Substitutions in an antibody Fv against a Leuconostoc helix-turn-helix protein

The binder covers a mostly helical surface of a helix-turn-helix domain-containing protein from Leuconostoc, where segments near the two ends of the chain present hydrophobic side chains among several glutamates. The binder is an antibody Fv of 232 residues, made of a VH and a VL chain. All structures and binding effects described here are computed, and none is measured.

Target sequence: MSTYKVIDNEMARSLLIKRRQQSMTLADMAKETNVTRDILSQIERGKKQVVQARVFGSLATWLESEERS

Starting design: VH: EVQLVQSGAEVKKPGSSVKVSCKASGGTISNFLISWVRQAPGQGLEWMGGIILILGTINYAQKFQGRVTITADESTSTAYMELSSLRSEDTAVYYCARVRKYSYIGSNSWGQGTLVTVSS VL: NFMLTQPHSVSESPGKTVTISCTRSSGSNIGGNVYWYQQRPGSAPTTVIYRDTNRASGVPDRFSGSIDSSSNSASLTISGLKTEDEADYYCQSYDSSIKYSVFGGGTKLTVL

Predicted complex (target, then binder):
């Protein structure tokens, strides 16, 4: 049994900007978050907002983690 | 573990401005909500506004609209709150907080507070 | 926007359980972004509960948060009450739809 969470436009934009500022590809971010590159692309483009709670949690943790150096 | 270190206490005259700083030691601010909250003597907590630097978004409580300016500098991991046209009722301890909006892991961090006294 | 109403004070004996309510006056349902803070005299607030039900690091299991959607309220429950729990407790809600945050008026907990 799984629950779903909504990634709003503000969160999706924050994810995109943070990825770009760290000079990461979608593949790099997929490796760090354990979320497929395709799902990440859809999220960043606003084409997917409803995600499984595990995906939301992984991206929320990544977004609100301390940056490396 | 991040610590928020605020600038020291200030004594101000009515009509002047104050700018309080909030530096994140051991962490970053750009990807978090940085909130400013004040507490007048013997009173409760009052939200003033907040900034999400990575988005460039700033929101102010209606009560302070026009008198408060919130900014941040990513290169120094420092947020600022400036309150203008000070009155005696602005005497309060001013806090910053770094807010985790989305994560289920971890908690918010609070600065130690900055006492601003407005007196003639 | 909206108001959060807390009881002004509550008191209870050591070892007992106390519940502090936080009711949203209007608008969208509470929930999703409720925080509880503890503040002792002369100190900055510290987070006890974040995002409705999650205990902050180092907070004992006897602290719990809950949401009651039917009454549009949040609750902080402290079981096994200890004298060190005597403090002011604030709820806060951030409403992401209007990008505005509100604190409750605070509740003074006295442990007899």
């Amino acid at each position: 049994m799984s629950t779903y969470k909504v990634i709003d436009n503000e969160m999706a934009r924050s994810l995109l900007i943070k990825r770009r500022q760290q000079s990461m590809t979608l593949a790099d971010m997929a490796k760090e978050t354990n979320v497929t590159r395709d799902i990440l692309s859809q999220i960043e483009r606003g084409k997917k907002q409803v995600v499984q709670a595990r995906v939301f949690g992984s991206l929320a943790t990544w977004l609100e983690s301390e940056e490396r150096s | 573990e991040v610590q928020l270190v605020q600038s020291g206490a200030e004594v101000k005259k009515p009509g002047s401005s104050v700018k309080v700083s909030c530096k994140a030691s051991g962490g970053t601010i750009s990807n978090f909500l940085i909130s400013w909250v004040r507490q007048a003597p013997g009173q409760g907590l009052e939200w003033m506004g907040g900034i999400i630097l990575i988005l460039g978004t700033i929101n102010y409580a209606q009560k302070f609209q026009g008198r408060v300016t919130i900014t941040a500098d990513e290169s120094t991991s420092t947020a600022y709150m400036e309150l203008s046209s000070l009155r005696s009722e602005d005497t309060a301890v001013y806090y910053c907080a770094r807010v985790r909006k989305y994560s289920y892991i971890g908690s918010n961090s609070w600065g130690q507070g900055t006492l601003v006294t407005v007196s003639s | 926007n909206f108001m959060l109403t807390q009881p002004h004070s509550v008191s209870e004996s050591p070892g007992k359980t106390v519940t502090i309510s936080c009711t949203r006056s209007s608008g969208s349902n509470i929930g999703g972004n409720v925080y509880w803070y503890q503040q002792r005299p002369g100190s900055a607030p510290t987070t006890v509960i974040y995002r409705d039900t999650n205990r902050a690091s180092g907070v004992p299991d006897r602290f719990s948060g809950s949401i009651d959607s039917s009454s549009n309220s949040a609750s902080l429950t402290i079981s096994g009450l200890k004298t060190e729990d005597e403090a002011d407790y604030y709820c806060q809600s951030y409403d992401s739809s209007i990008k505005y945050s509100v604190f409750g008026g605070g509740t003074k907990l006295t442990v007899l």

Numbering is sequential along each chain and follows no antibody scheme. Binder residues carry the prefix VH or VL, and target residues carry none. Each round is compared with the template, the best design so far, which at first is the starting design.

Round 1. VH K101L/VL G31D alters CDR-H3 and CDR-L1. VH K101 forms a salt bridge with E10 and hydrogen-bonds through its backbone to E64, while VL G31 has no stable contact with the target. The variant is expected to bind more weakly than the template and is dropped. It has no reliable modelled pose. Loss of the salt bridge is a plausible cause, although an added aspartate may also suit this acidic site poorly.

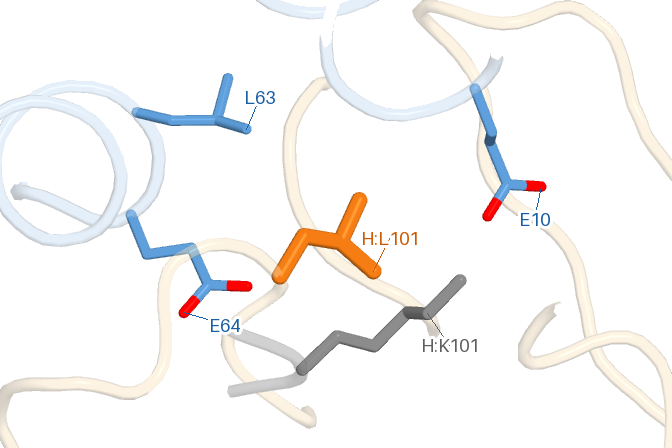
VH K101L overlaid on the template pose, with the old side chain in gray, the new one in orange and target residues E10, L63 and E64 in blue. Only one of the repeated predictions is pictured each time, with dashes for its possible hydrogen bonds; the text follows the consensus of the predictions, so the two can differ.

Round 2. VH K101L/I105L combines the same lysine replacement with a substitution at VH I105, a CDR-H3 residue that only grazes T61. The variant is predicted to lose affinity, and the template stands. Its placement on the target is uncertain, and the effects of the two leucines cannot be separated here.

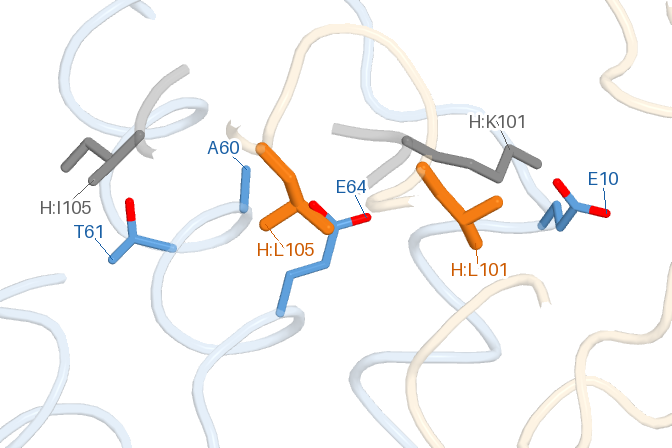
VH K101L/I105L overlaid on the template pose, with target E10, A60, T61 and E64.

Round 3. VH K101L alone replaces the cationic partner of E10 with a neutral, branched side chain. This sequence is computed to bind more loosely and is not kept. No dependable pose emerges, but the substitution is evidently unfavorable by itself. Leucine retains the backbone that bonds to E64, so the missing charge is the likelier cause.

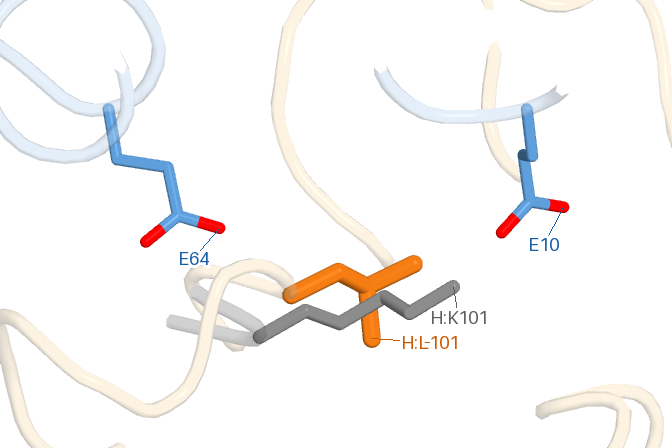
VH K101L overlaid on the template pose, with target E10 and E64.

Round 4. VH N31S/VL G32N shortens a CDR-H1 residue that rests against L63 and hydrogen-bonds to its backbone, and adds a side chain at a CDR-L1 position with no persistent contact. The variant is expected to show weaker binding than the template, and the pair is set aside. Without a trustworthy pose, contacts cannot show which substitution is responsible.

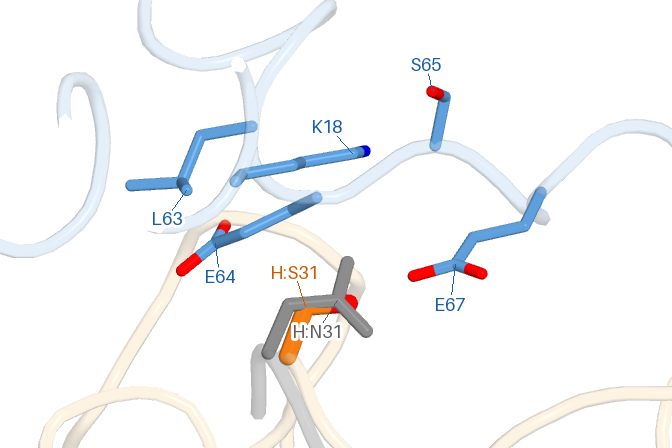
VH N31S overlaid on the template pose, with target K18, L63, E64, S65 and E67.

Round 5. VH N31S/K101L alters both the contact with L63 and the salt bridge with E10. The variant loses predicted affinity and is discarded. Its binding geometry is unresolved. Because VH K101L is unfavorable alone, the result says little about the serine.

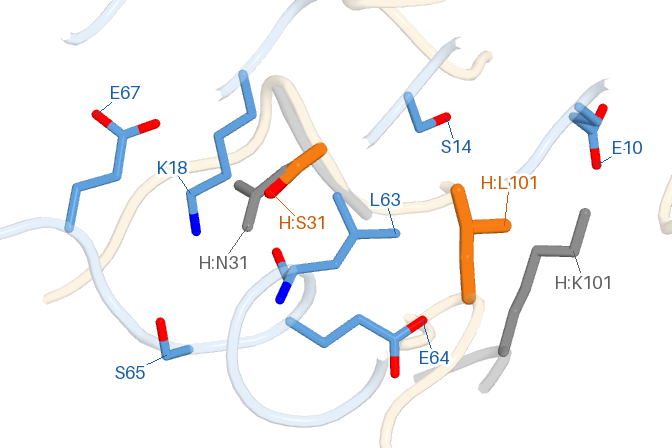
VH N31S/K101L overlaid on the template pose, with target residues including E10, L63 and E64.

Round 6. VH R98K exchanges the CDR-H3 arginine that pairs with E66 for another cation. The sequence is predicted to bind more loosely, so the arginine stays. The variant cannot be placed with confidence. Charge alone appears insufficient here, perhaps because the guanidinium group reaches farther than a lysine amine and can engage both oxygens of a carboxylate.

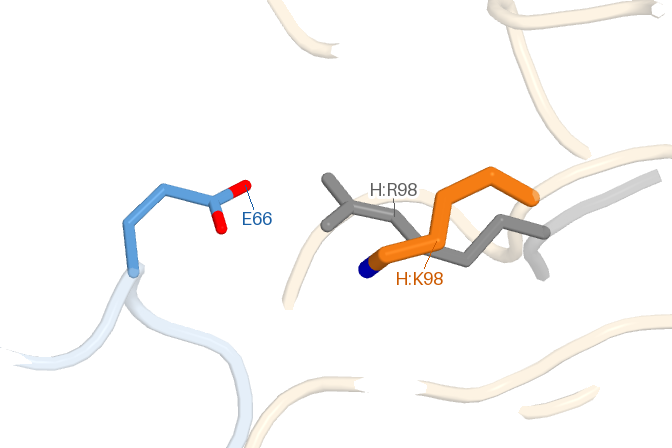
VH R98K overlaid on the template pose, with target E66.

Round 7. VH N31F/L55D replaces the asparagine beside L63 with an aromatic residue and puts an acid in CDR-H2, where VH L55 lies against E10, R13 and S14. The variant is predicted to show weaker binding and is not retained. No reliable pose is available. Phenylalanine cannot make a side-chain hydrogen bond to L63, and aspartate may be repelled by E10, so either could contribute.

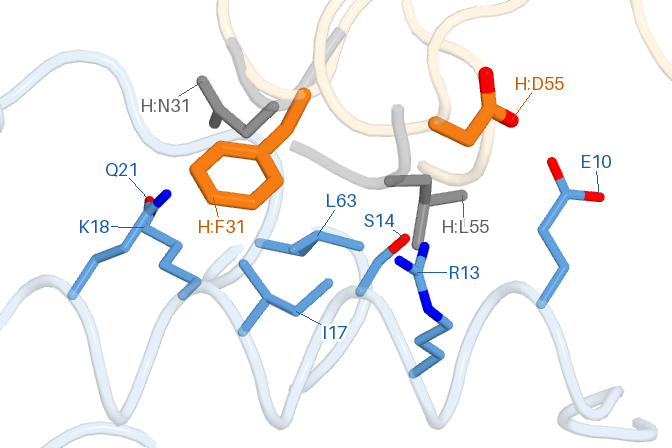
VH N31F/L55D with target residues including E10, R13, S14 and L63.

Round 8. VH L55R places a long, positive side chain where leucine contacts E10, R13 and S14. The variant is computed to lose affinity, and the leucine is kept. The new contacts are uncertain. Arginine could in principle pair with E10, but it would also lie near R13. Together with round 7, this suggests that the patch prefers compact, nonpolar packing to a charged group.

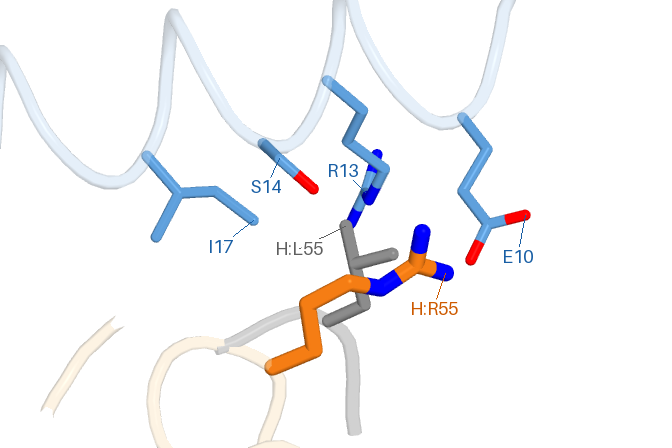
VH L55R with target E10, R13, S14 and I17.

Round 9. VH Y102N removes a CDR-H3 ring that nestles among M11, F56, A60, L63 and E64, at a position whose backbone also bonds to E64. This sequence is expected to bind more loosely and is dropped. Its pose is poorly defined. A small, polar amide probably cannot cover the largely hydrophobic surface that the ring occupies.

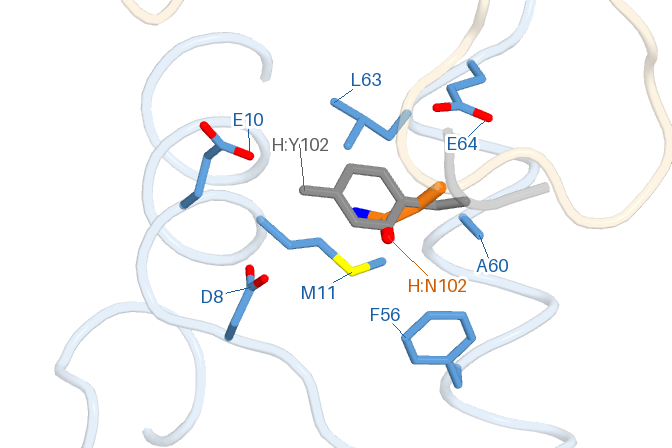
VH Y102N overlaid on the template pose, with target residues including M11, F56, A60, L63 and E64.

Round 10. VH N31E/Y102F introduces an acid at the L63 contact and removes the hydroxyl from the ring beside M11 and F56. Binding is predicted to be weaker, leaving the template unchanged. No convincing pose is found. The glutamate may be repelled by the acidic end of the target, or the hydroxyl may matter, and this pair does not distinguish the two.

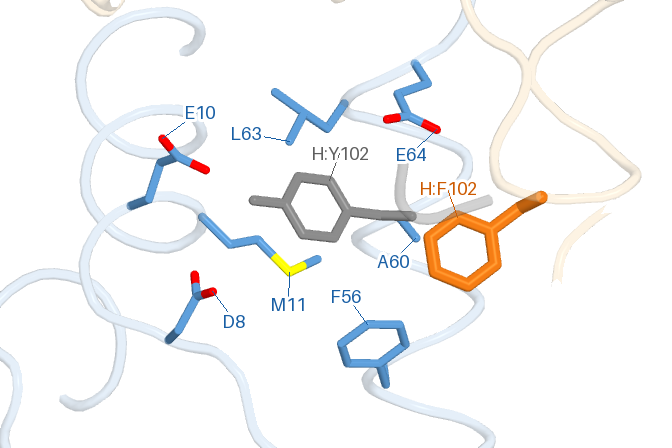
VH Y102F overlaid on the template pose, with target residues including D8, E10, M11 and F56.

Round 11. VH R100M/Y104F removes polar groups from CDR-H3. VH R100 forms a salt bridge with E66 and bonds to the E64 backbone, while VH Y104 touches K5 and hydrogen-bonds to it. The variant loses modelled affinity and is rejected. Its contacts cannot be assigned reliably. Methionine cannot replace the salt bridge, and phenylalanine lacks the hydroxyl, so both are possible causes.

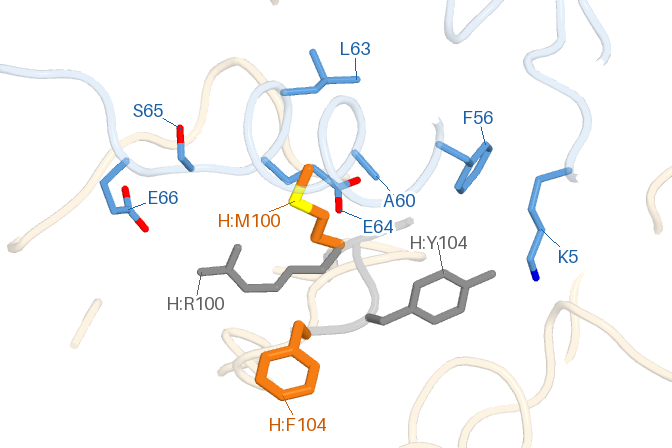
VH R100M/Y104F overlaid on the template pose, with target residues including K5, E64 and E66.

Round 12. VH N31Y puts a large aromatic side chain in place of the asparagine that bonds to the L63 backbone. The sequence is computed to bind more loosely and is not carried forward. Although the pose is in doubt, tyrosine may simply be too bulky for such a close approach to the target's main chain.

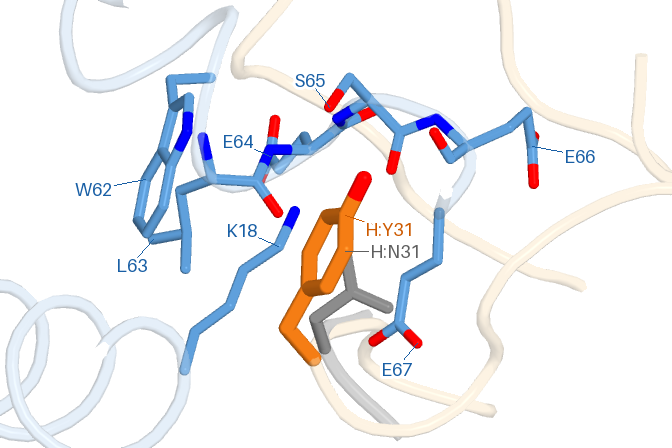
VH N31Y overlaid on the template pose, with target K18 and W62 through E67.

Round 13. VH L53P/I105L introduces proline at a CDR-H2 position with no stable target contact and shifts the branch point of the side chain that grazes T61. The variant is expected to bind far more strongly, and it becomes the template.

VH L105 now packs against T61, E64 and S65, whereas VH P53 still makes no lasting contact. Elsewhere, VH R100 gains packing with E64, and VH Y102 gains a hydrogen bond to the M11 backbone while losing contact with A60. VH Y104 loses its hydrogen bond to K5. Leucine may fit the end of the target helix better, and proline may stiffen CDR-H2, but neither is tested alone. Round 2 shows that VH I105L does not ensure a predicted gain when VH K101 is also replaced.

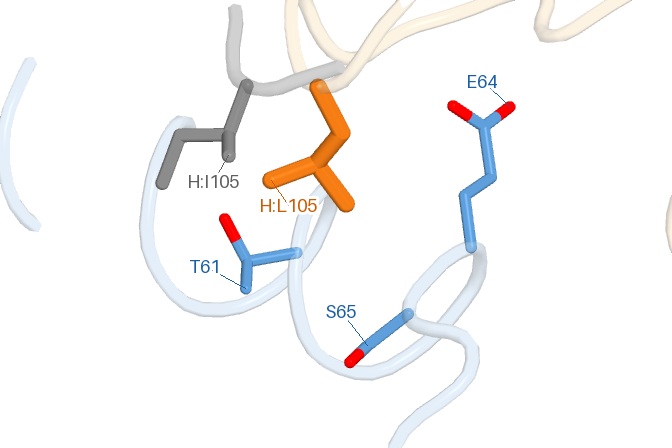
VH I105L with target T61, E64 and S65.

Round 14. VH L105Y enlarges the side chain that now sits against T61, E64 and S65. The variant is predicted to lose a great deal of affinity, so the leucine stays. The tyrosine makes no sustained contact with the target. VH S103 loses its packing with A60 and a hydrogen bond to E64, and VH Y102 loses its bond to the M11 backbone. New contacts from VH Y102 to E10 and A60, and a salt bridge from VL K99 to E10, do not compensate. The ring probably fails to fit and disturbs the neighboring part of CDR-H3.

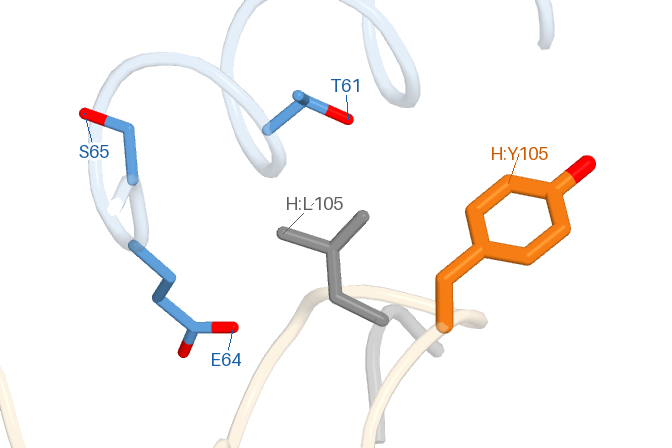
VH L105Y with target T61, E64 and S65.

Round 15. VH F32L replaces a CDR-H1 ring that lies against E64 with a smaller aliphatic group. The sequence is expected to bind more loosely, and phenylalanine is retained. Leucine still touches E64, and VH Y102 regains contact with A60, so the contacts do not explain the decline. The flat ring may cover the glutamate more fully or support the adjacent loops.

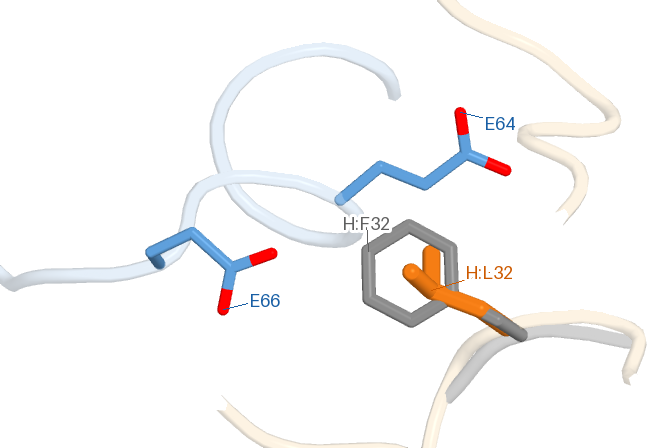
VH F32L with target E64 and E66.

Round 16. VH N31S, now made alone, shortens the residue that touches L63 and bonds to its backbone. The variant is predicted to show stronger binding and becomes the template. Serine keeps both interactions, so the contacts offer no clear explanation, though a smaller donor may make the same bond with less strain. The predicted losses in rounds 4 and 5 could reflect the accompanying substitutions or the earlier template.

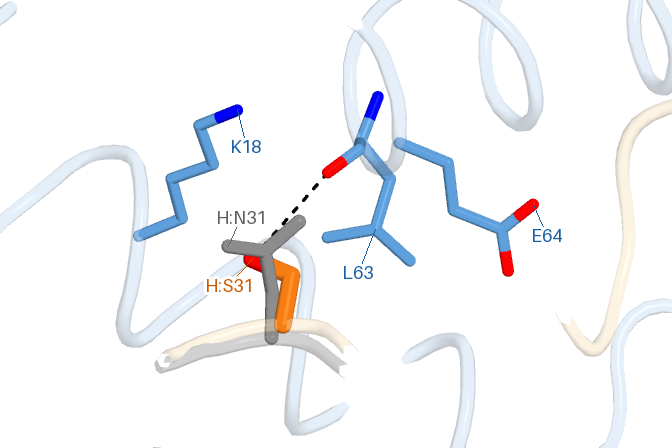
VH N31S with target K18, L63 and E64.

The best design overall is VH N31S/L53P/I105L, with VL unchanged. It is predicted to bind far more strongly than the starting design, and its interface is modelled with confidence.

Final design: VH: EVQLVQSGAEVKKPGSSVKVSCKASGGTISSFLISWVRQAPGQGLEWMGGIIPILGTINYAQKFQGRVTITADESTSTAYMELSSLRSEDTAVYYCARVRKYSYLGSNSWGQGTLVTVSS VL: NFMLTQPHSVSESPGKTVTISCTRSSGSNIGGNVYWYQQRPGSAPTTVIYRDTNRASGVPDRFSGSIDSSSNSASLTISGLKTEDEADYYCQSYDSSIKYSVFGGGTKLTVL

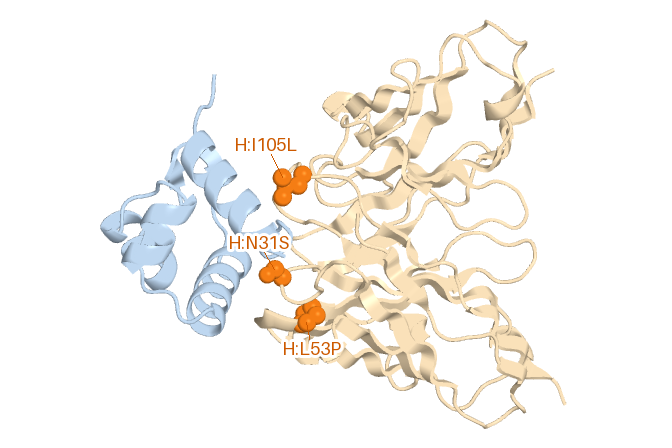
The final complex, with the target in pale blue, the binder in pale orange and the side chains of VH N31S/L53P/I105L as orange spheres.

The predictions favor a binder that meets this target's glutamates with positive charge and its helices with closely fitted hydrophobic groups. CDR-H3 carries most of the interface. Lysine at VH 101 pairs with E10, arginines at VH 98 and 100 pair with E66, and the backbone of VH 101 to 103 bonds to E64, as does the VH S103 side chain. Tyrosine at VH 102 covers the patch around M11, F56, A60 and L63, and in the final design bonds to D8 and the M11 backbone. Leucine at VH 105 lies against T61, E64 and S65 and is favored in combination with proline at VH 53.

Around this core, the predictions favor a small hydrogen-bond donor at VH 31, phenylalanine at VH 32 and leucine at VH 55, beside the unvaried VH I54 on the helix running through S14 to Q21. They disfavor removing the charge at VH 101, exchanging arginine for lysine at VH 98, replacing the ring at VH 102 with a small polar group, adding charge at VH 55, and placing bulky aromatic side chains at VH 31 or VH 105.